# Side-chain swaps in a minibinder against HPr

The target is the PTS HPr component phosphorylation site protein from Eubacteriales.

Target sequence: MIETIVLIDTMEKIKKFNVACQHHMGDVTVCSGRNIADGKELYKYRIDGKSILGLYSLDLSTPVKVEIEGDIDEELKSVINEMIA

Starting binder sequence: GVILRISKKGNHLILDKKNFRVELEYDPKTDITTVYLYDKEKGDTLEDIEKLPGKSVIEEFRKRVLEVNGVKEEELPN

All structures and binding effects described here are predicted by computation, and none is measured at the bench.

## 1. L52F, F61Y and E67L

The starting binder is the first parent, the best design so far, against which a mutant is judged. Its Leu52 touches target Leu53, its Phe61 lies against target Leu53, Tyr56 and Ser57, and its Glu67 meets target Tyr45 through packing and a backbone hydrogen bond.

Predicted affinity decreases sharply, and the swaps are dropped. The mutant cannot be placed reliably on the target, so contacts cannot show which swap is responsible.

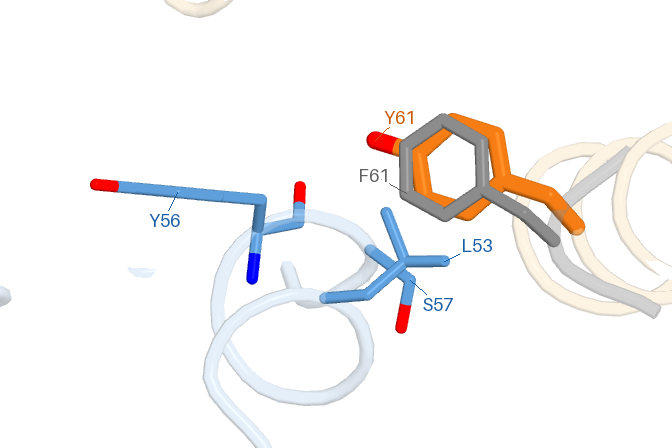
F61Y beside target Leu53, Tyr56 and Ser57, with the old side chain gray, the new one orange and target residues blue. The close-ups each come from a single predicted structure, whose polar contacts are dashed; only those that persist from model to model count as bonds in the text.

## 2. L37Q

Binder Leu37, on strand 4, rests against target Tyr56.

The swap is predicted to be beneficial, and Gln37 joins the parent. It keeps the contact with Tyr56 and adds a hydrogen bond to it. Target Lys15 also trades a backbone hydrogen bond with binder Glu47 for a salt bridge with binder Asp48. This spot probably suits a side chain that can both pack and make polar bonds.

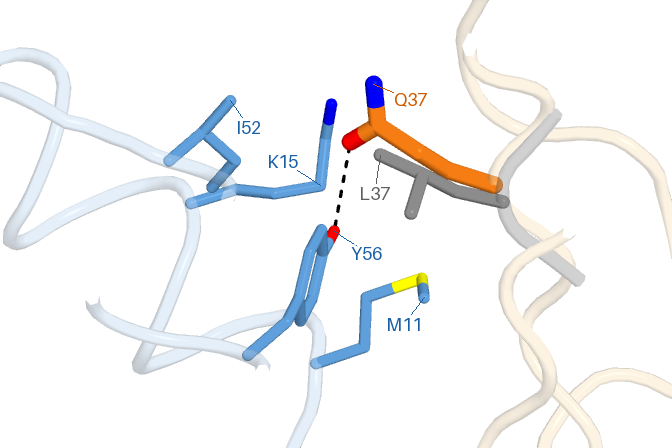
L37Q with target Met11, Lys15, Ile52 and Tyr56.

## 3. F61Y

This swap adds a hydroxyl to binder Phe61, the helix residue facing target Leu53, Tyr56 and Ser57.

The modelled interface deteriorates badly, so phenylalanine stays. Tyrosine reaches the same residues, but the salt bridge from binder Asp48 to target Lys15 disappears. The hydroxyl may be costly to accommodate in largely nonpolar surroundings.

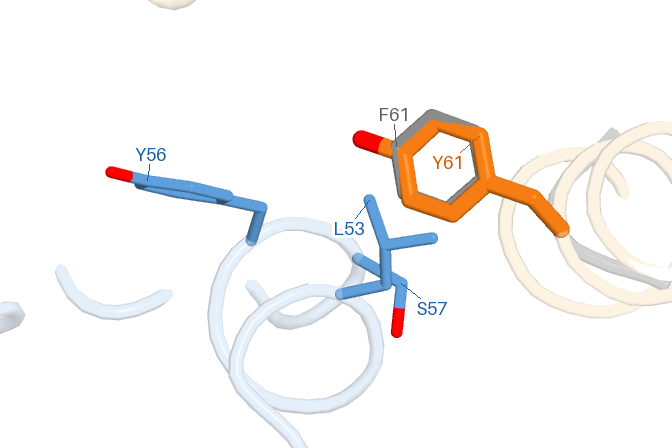
F61Y with target Leu53, Tyr56 and Ser57.

## 4. K63E

Lys63, on the binder's helix, has no lasting contact with the target.

Predicted affinity increases, and the swap is kept. Glu63 makes no lasting contact either, although binder Gln37 gains a hydrogen bond to target Lys15. The effect is presumably indirect, perhaps through overall charge or helix positioning.

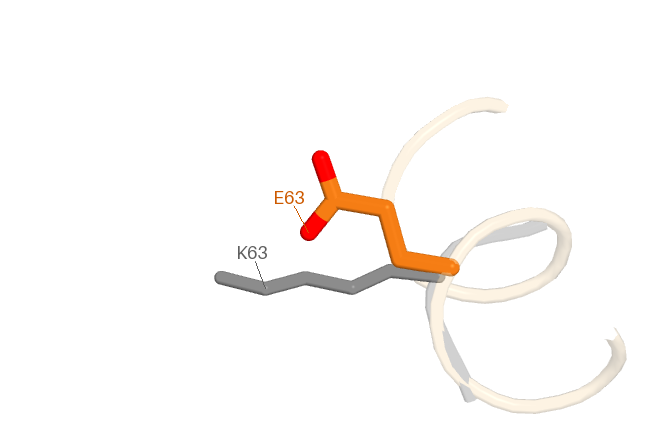
K63E, with no target residue near enough to draw.

## 5. F20Q, Y38F and R64L

Binder Phe20, on strand 3, nestles against target Met11, Ile14 and Tyr56. Binder Tyr38 grazes target Met11, and binder Arg64 lies along target Ile47 and Ser57.

The combination is predicted to be strongly deleterious and is discarded. Gln20 gives up the ring's packing for a hydrogen bond to the backbone of target Asp9, Phe38 has no stable contact, and Leu64 only skims the target. Among other rearrangements, binder Gln37 loses its hydrogen bonds to the target. Losing the Phe20 ring is a plausible cause, but the swaps are not separated.

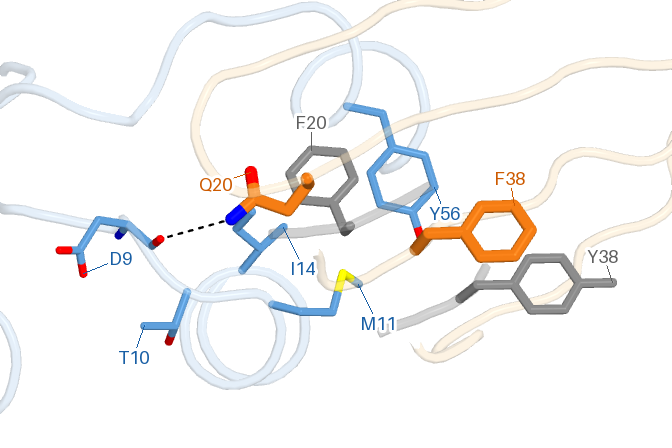
F20Q and Y38F with target Asp9, Thr10, Met11, Ile14 and Tyr56.

## 6. V68R

Val68, at the end of the binder's helix, contacts target Tyr45 and Leu58.

The swap is predicted to be neutral, and the parent stands. Arg68 keeps those contacts and hydrogen-bonds to target Ser57, while binder Arg64 loses its packing against that serine. Gain and loss may cancel.

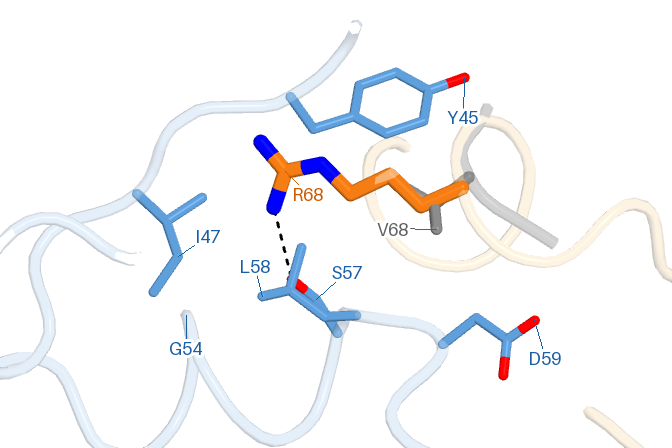
V68R with target Tyr45, Ser57, Leu58 and their neighbours.

## 7. E41L, R64N and V68R

In the binder, loop residue Glu41 touches target Thr10, Arg64 touches target Ile47 and Ser57, and Val68 touches target Tyr45 and Leu58.

The modelled interface improves, and all three swaps carry forward. Leu41 stays on Thr10, Asn64 only brushes Ser57, and Arg68 lies against Tyr45 while hydrogen-bonding to Ser57. Binder Asn69 gains contact with target Asp59. Positions 64 and 68 are a helical turn apart, so removing one arginine may relieve crowding or repulsion for the other, though Leu41 could also contribute.

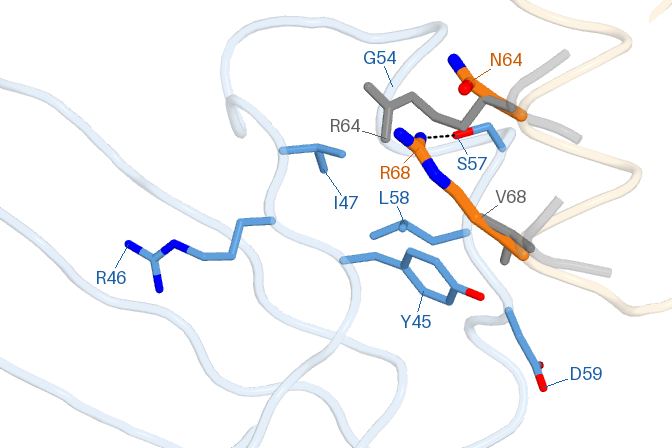
V68R and R64N with target Tyr45, Ile47, Ser57, Asp59 and their neighbours.

## 8. L52F

Binder Leu52, on strand 5, meets target Leu53.

Predicted affinity is essentially unchanged, so the parent keeps leucine. Phe52 makes the same contact, suggesting that either hydrophobic side chain can cover this target leucine.

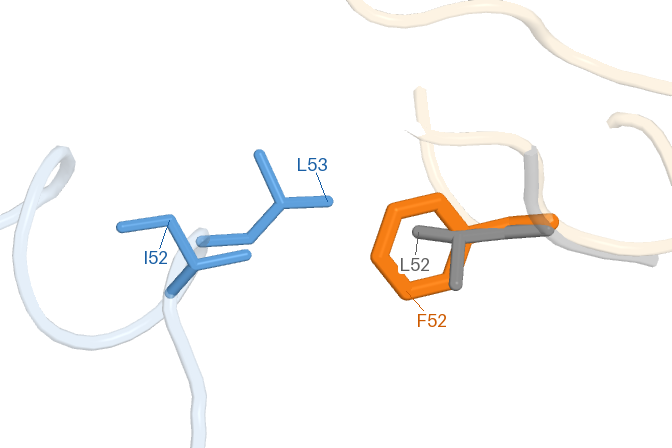
L52F with target Ile52 and Leu53.

## 9. V35R, Y38L and N69V

Binder Val35 sits against target Leu53, and binder Tyr38 lightly touches target Met11. Binder Asn69, just past the helix, hydrogen-bonds to the backbone of target Ser57 and contacts target Asp59.

A large decrease in predicted affinity rules this mutant out. No dependable bound structure emerges. Placing a charge against leucine, removing an aromatic ring and losing a hydrogen-bonding amide could each be costly.

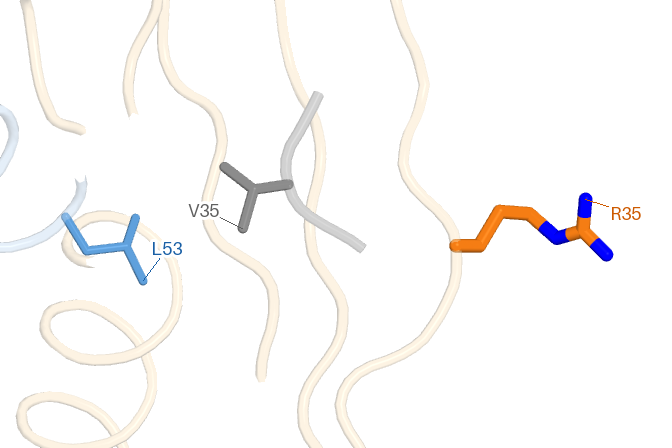
V35R near target Leu53, with the mutant overlaid on the parent's pose.

## 10. R68V

This swap restores the starting valine in place of binder Arg68, which contacts target Tyr45 and hydrogen-bonds to target Ser57.

The reversion is predicted to be deleterious, and arginine stays. Valine touches target Tyr45 and Leu58 but cannot make the hydrogen bond, and binder Asn69 loses contact with target Asp59. The two residues are equivalent in mutant 6, so arginine's advantage appears to depend on binder Asn64, Leu41 or both.

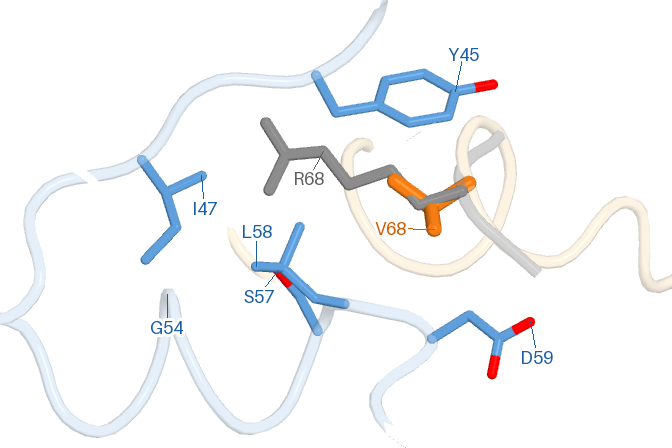
R68V with target Tyr45, Ser57, Leu58, Asp59 and their neighbours.

## 11. K17L, E47I and E67N

Binder Lys17 reaches from a loop to hydrogen-bond with the backbone of target Tyr56 and Leu58. Binder Glu47 touches target Met11, and binder Glu67 has packing and a backbone hydrogen bond with target Tyr45.

Predicted affinity decreases, and none of the swaps is kept. Leu17 loses hold of the target, Ile47 contacts target Met11 and Lys15, and Asn67 retains only the backbone bond. Leucine cannot replace lysine as a hydrogen-bond donor, which may explain the decrease, although the other swaps remain suspects.

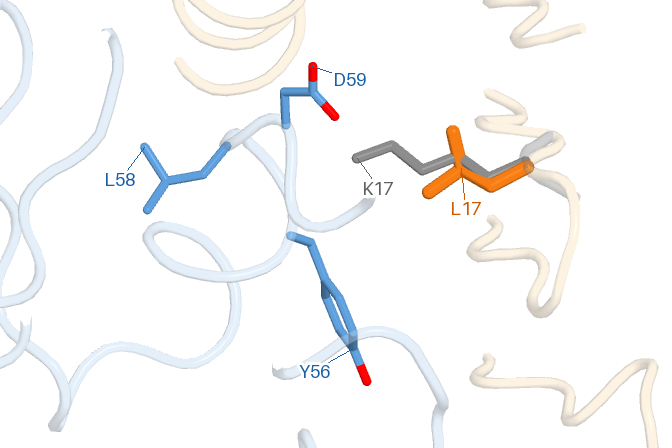
K17L with target Tyr56, Leu58 and Asp59.

## 12. E47D, L52E and F61L

Binder Glu47 rests on target Met11. Binder Leu52 and Phe61 both cover target Leu53, and the ring also reaches target Tyr56 and Ser57.

The modelled interface deteriorates greatly, leaving the parent in place. Asp47 adds a salt bridge to target Lys15, but Glu52 has no stable contact and Leu61 misses Tyr56. Binder Leu24 also parts from Leu53, and binder Gln37 loses its hydrogen bond to Lys15. A charge in the hydrophobic cover over Leu53 is a likely problem, though it is not tested alone.

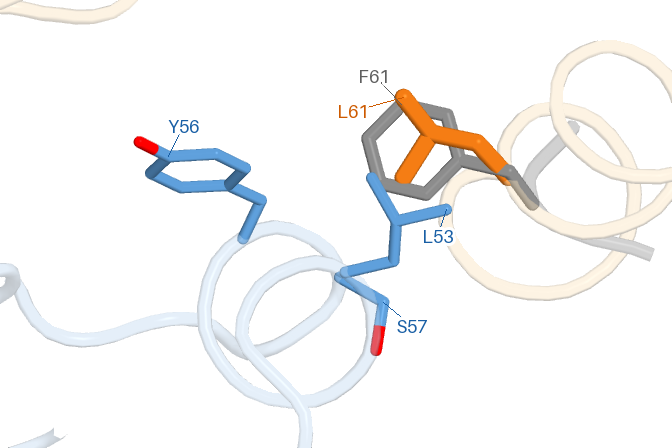
F61L with target Leu53, Tyr56 and Ser57.

## 13. F20L, V22G and N69H

Binder Phe20 and Val22 both press against target Tyr56, with Phe20 extending to target Met11 and Ile14. Binder Asn69 engages target Asp59 and the backbone of target Ser57.

These swaps are predicted to be highly deleterious and are dropped. The binding arrangement is too uncertain to read contacts from. Smaller side chains may leave Tyr56 exposed, glycine may loosen strand 3, or histidine may fit poorly against the target backbone.

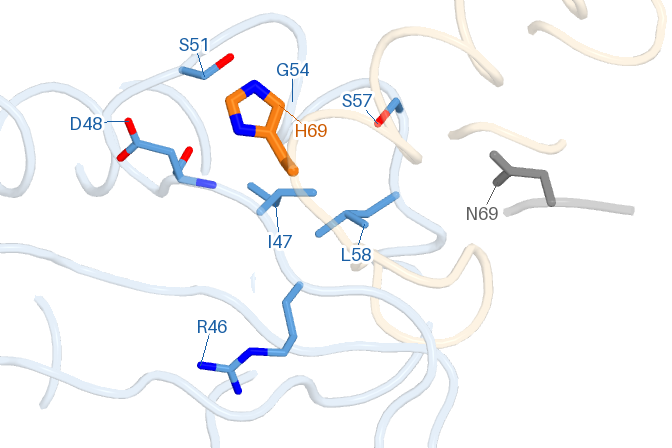
N69H overlaid on the parent's pose, with target Ile47, Gly54, Ser57, Leu58 and their neighbours.

## 14. V65T

Val65, on the binder's helix, leans on target Ser57.

The modelled interface is about as good as before, and valine is retained. Threonine only brushes Ser57 and gains no hydrogen bond to it. Its similar size probably makes it tolerable.

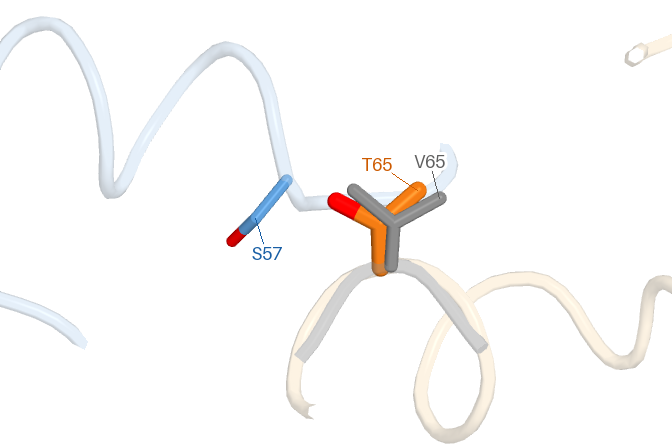
V65T with target Ser57.

## 15. Y38N

Binder Tyr38, on strand 4, makes only glancing contact with target Met11.

Predicted affinity decreases steeply, so tyrosine stays. The mutant has no reliable placement on the target, and losing so slight a contact does not explain that. Tyr38 may instead support the binder's own sheet, since aromatic residues generally suit strands better than asparagine does.

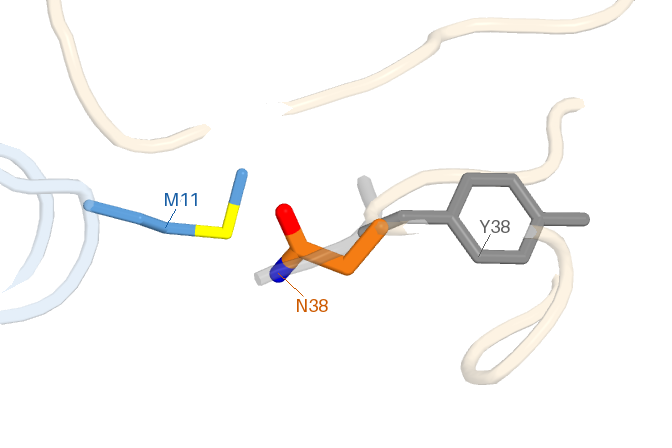
Y38N near target Met11, with the mutant overlaid on the parent's pose.

## 16. Q37E, L52F and G70K

Binder Gln37 touches target Met11 and Tyr56 and hydrogen-bonds to target Lys15 and Tyr56. Binder Leu52 contacts target Leu53, while binder Gly70, in a loop, has no regular partner on the target.

Predicted affinity increases, and this mutant becomes the parent. Glu37 forms a salt bridge with Lys15 and keeps the hydrogen bond to Tyr56. Phe52 stays on Leu53, and Lys70 makes no lasting contact. Binder Glu50 gains a salt bridge to Lys15 and contact with target Ile52, and binder Asn69 adds a hydrogen bond to the backbone of target Asp59.

Negative charge gathered around Lys15 is the likeliest explanation, given that L52F alone is neutral, but no mutant isolates Q37E.

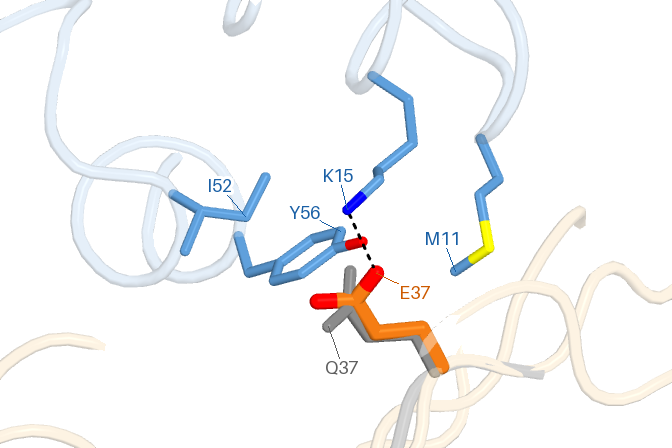
Q37E with target Met11, Lys15, Ile52 and Tyr56.

## 17. N64D

Binder Asn64 just reaches target Ser57.

The swap is predicted to be neutral and is not adopted. Aspartate makes the same faint contact, suggesting that a short side chain here can be either uncharged or acidic.

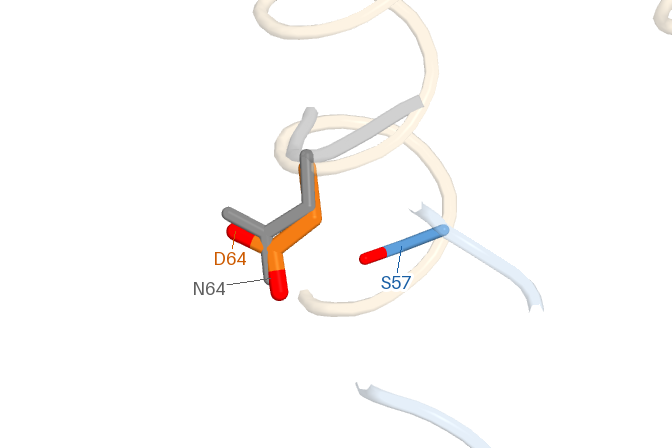
N64D with target Ser57.

## 18. F61L

Binder Phe61 spans target Leu53, Tyr56 and Ser57.

Predicted affinity holds about level, and the parent keeps phenylalanine. Leu61 retains Tyr56 and Ser57 but loses Leu53, and binder Glu50 leaves target Ile52. Meanwhile binder Val57, Leu15 and Asn19 pick up target Leu53, Tyr56 and Thr10, respectively. This repacking may compensate for the smaller side chain. It also hints that F61L is not the main problem in mutant 12, although the parents differ.

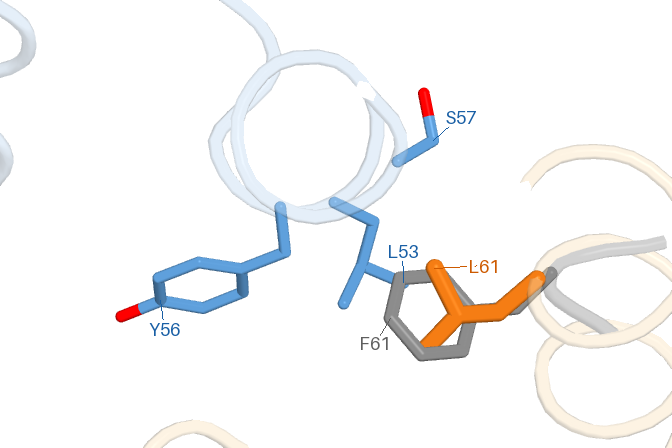
F61L with target Leu53, Tyr56 and Ser57.

## What the target wants from a binder

The best design is mutant 16, whose predicted binding is far better than that of the start and whose interface is modelled with confidence. It carries L37E, E41L, L52F, K63E, R64N, V68R and G70K.

Final binder sequence: GVILRISKKGNHLILDKKNFRVELEYDPKTDITTVYEYDKLKGDTLEDIEKFPGKSVIEEFRENVLERNKVKEEELPN

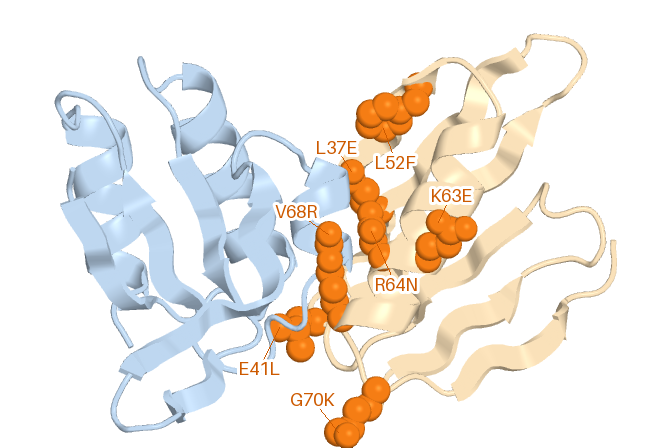
The final complex, with the target pale blue, the binder pale orange and side chains that differ from the start as orange spheres.

The predictions favor hydrophobic cover over target Met11, Ile14, Leu53 and Tyr56, supplied by binder Phe20, Val22, Val35 and positions 52 and 61. In a suitable background, those last two accept leucine or phenylalanine. Beside this patch, the predictions favor acidic binder residues around target Lys15: Asp48, Glu50 and Glu37, which also hydrogen-bonds to target Tyr56.

They also favor keeping hydrogen-bonding side chains against the target backbone, with binder Lys17 and Asn69 along target Tyr56 to Asp59, and binder Asn19 at target Asp9. Binder Arg68, bonded to target Ser57, is preferred to valine once binder Asn64 and Leu41 are present. Binder Glu63 and Tyr38 are favored despite little or no contact with the target.

The clearest swaps to avoid are F61Y and Y38N, each predicted to be strongly deleterious alone. More tentatively, because the evidence comes from combined swaps, the predictions disfavor charges at binder positions 35 and 52, smaller side chains at 20 and 22, and replacing Lys17 or Asn69.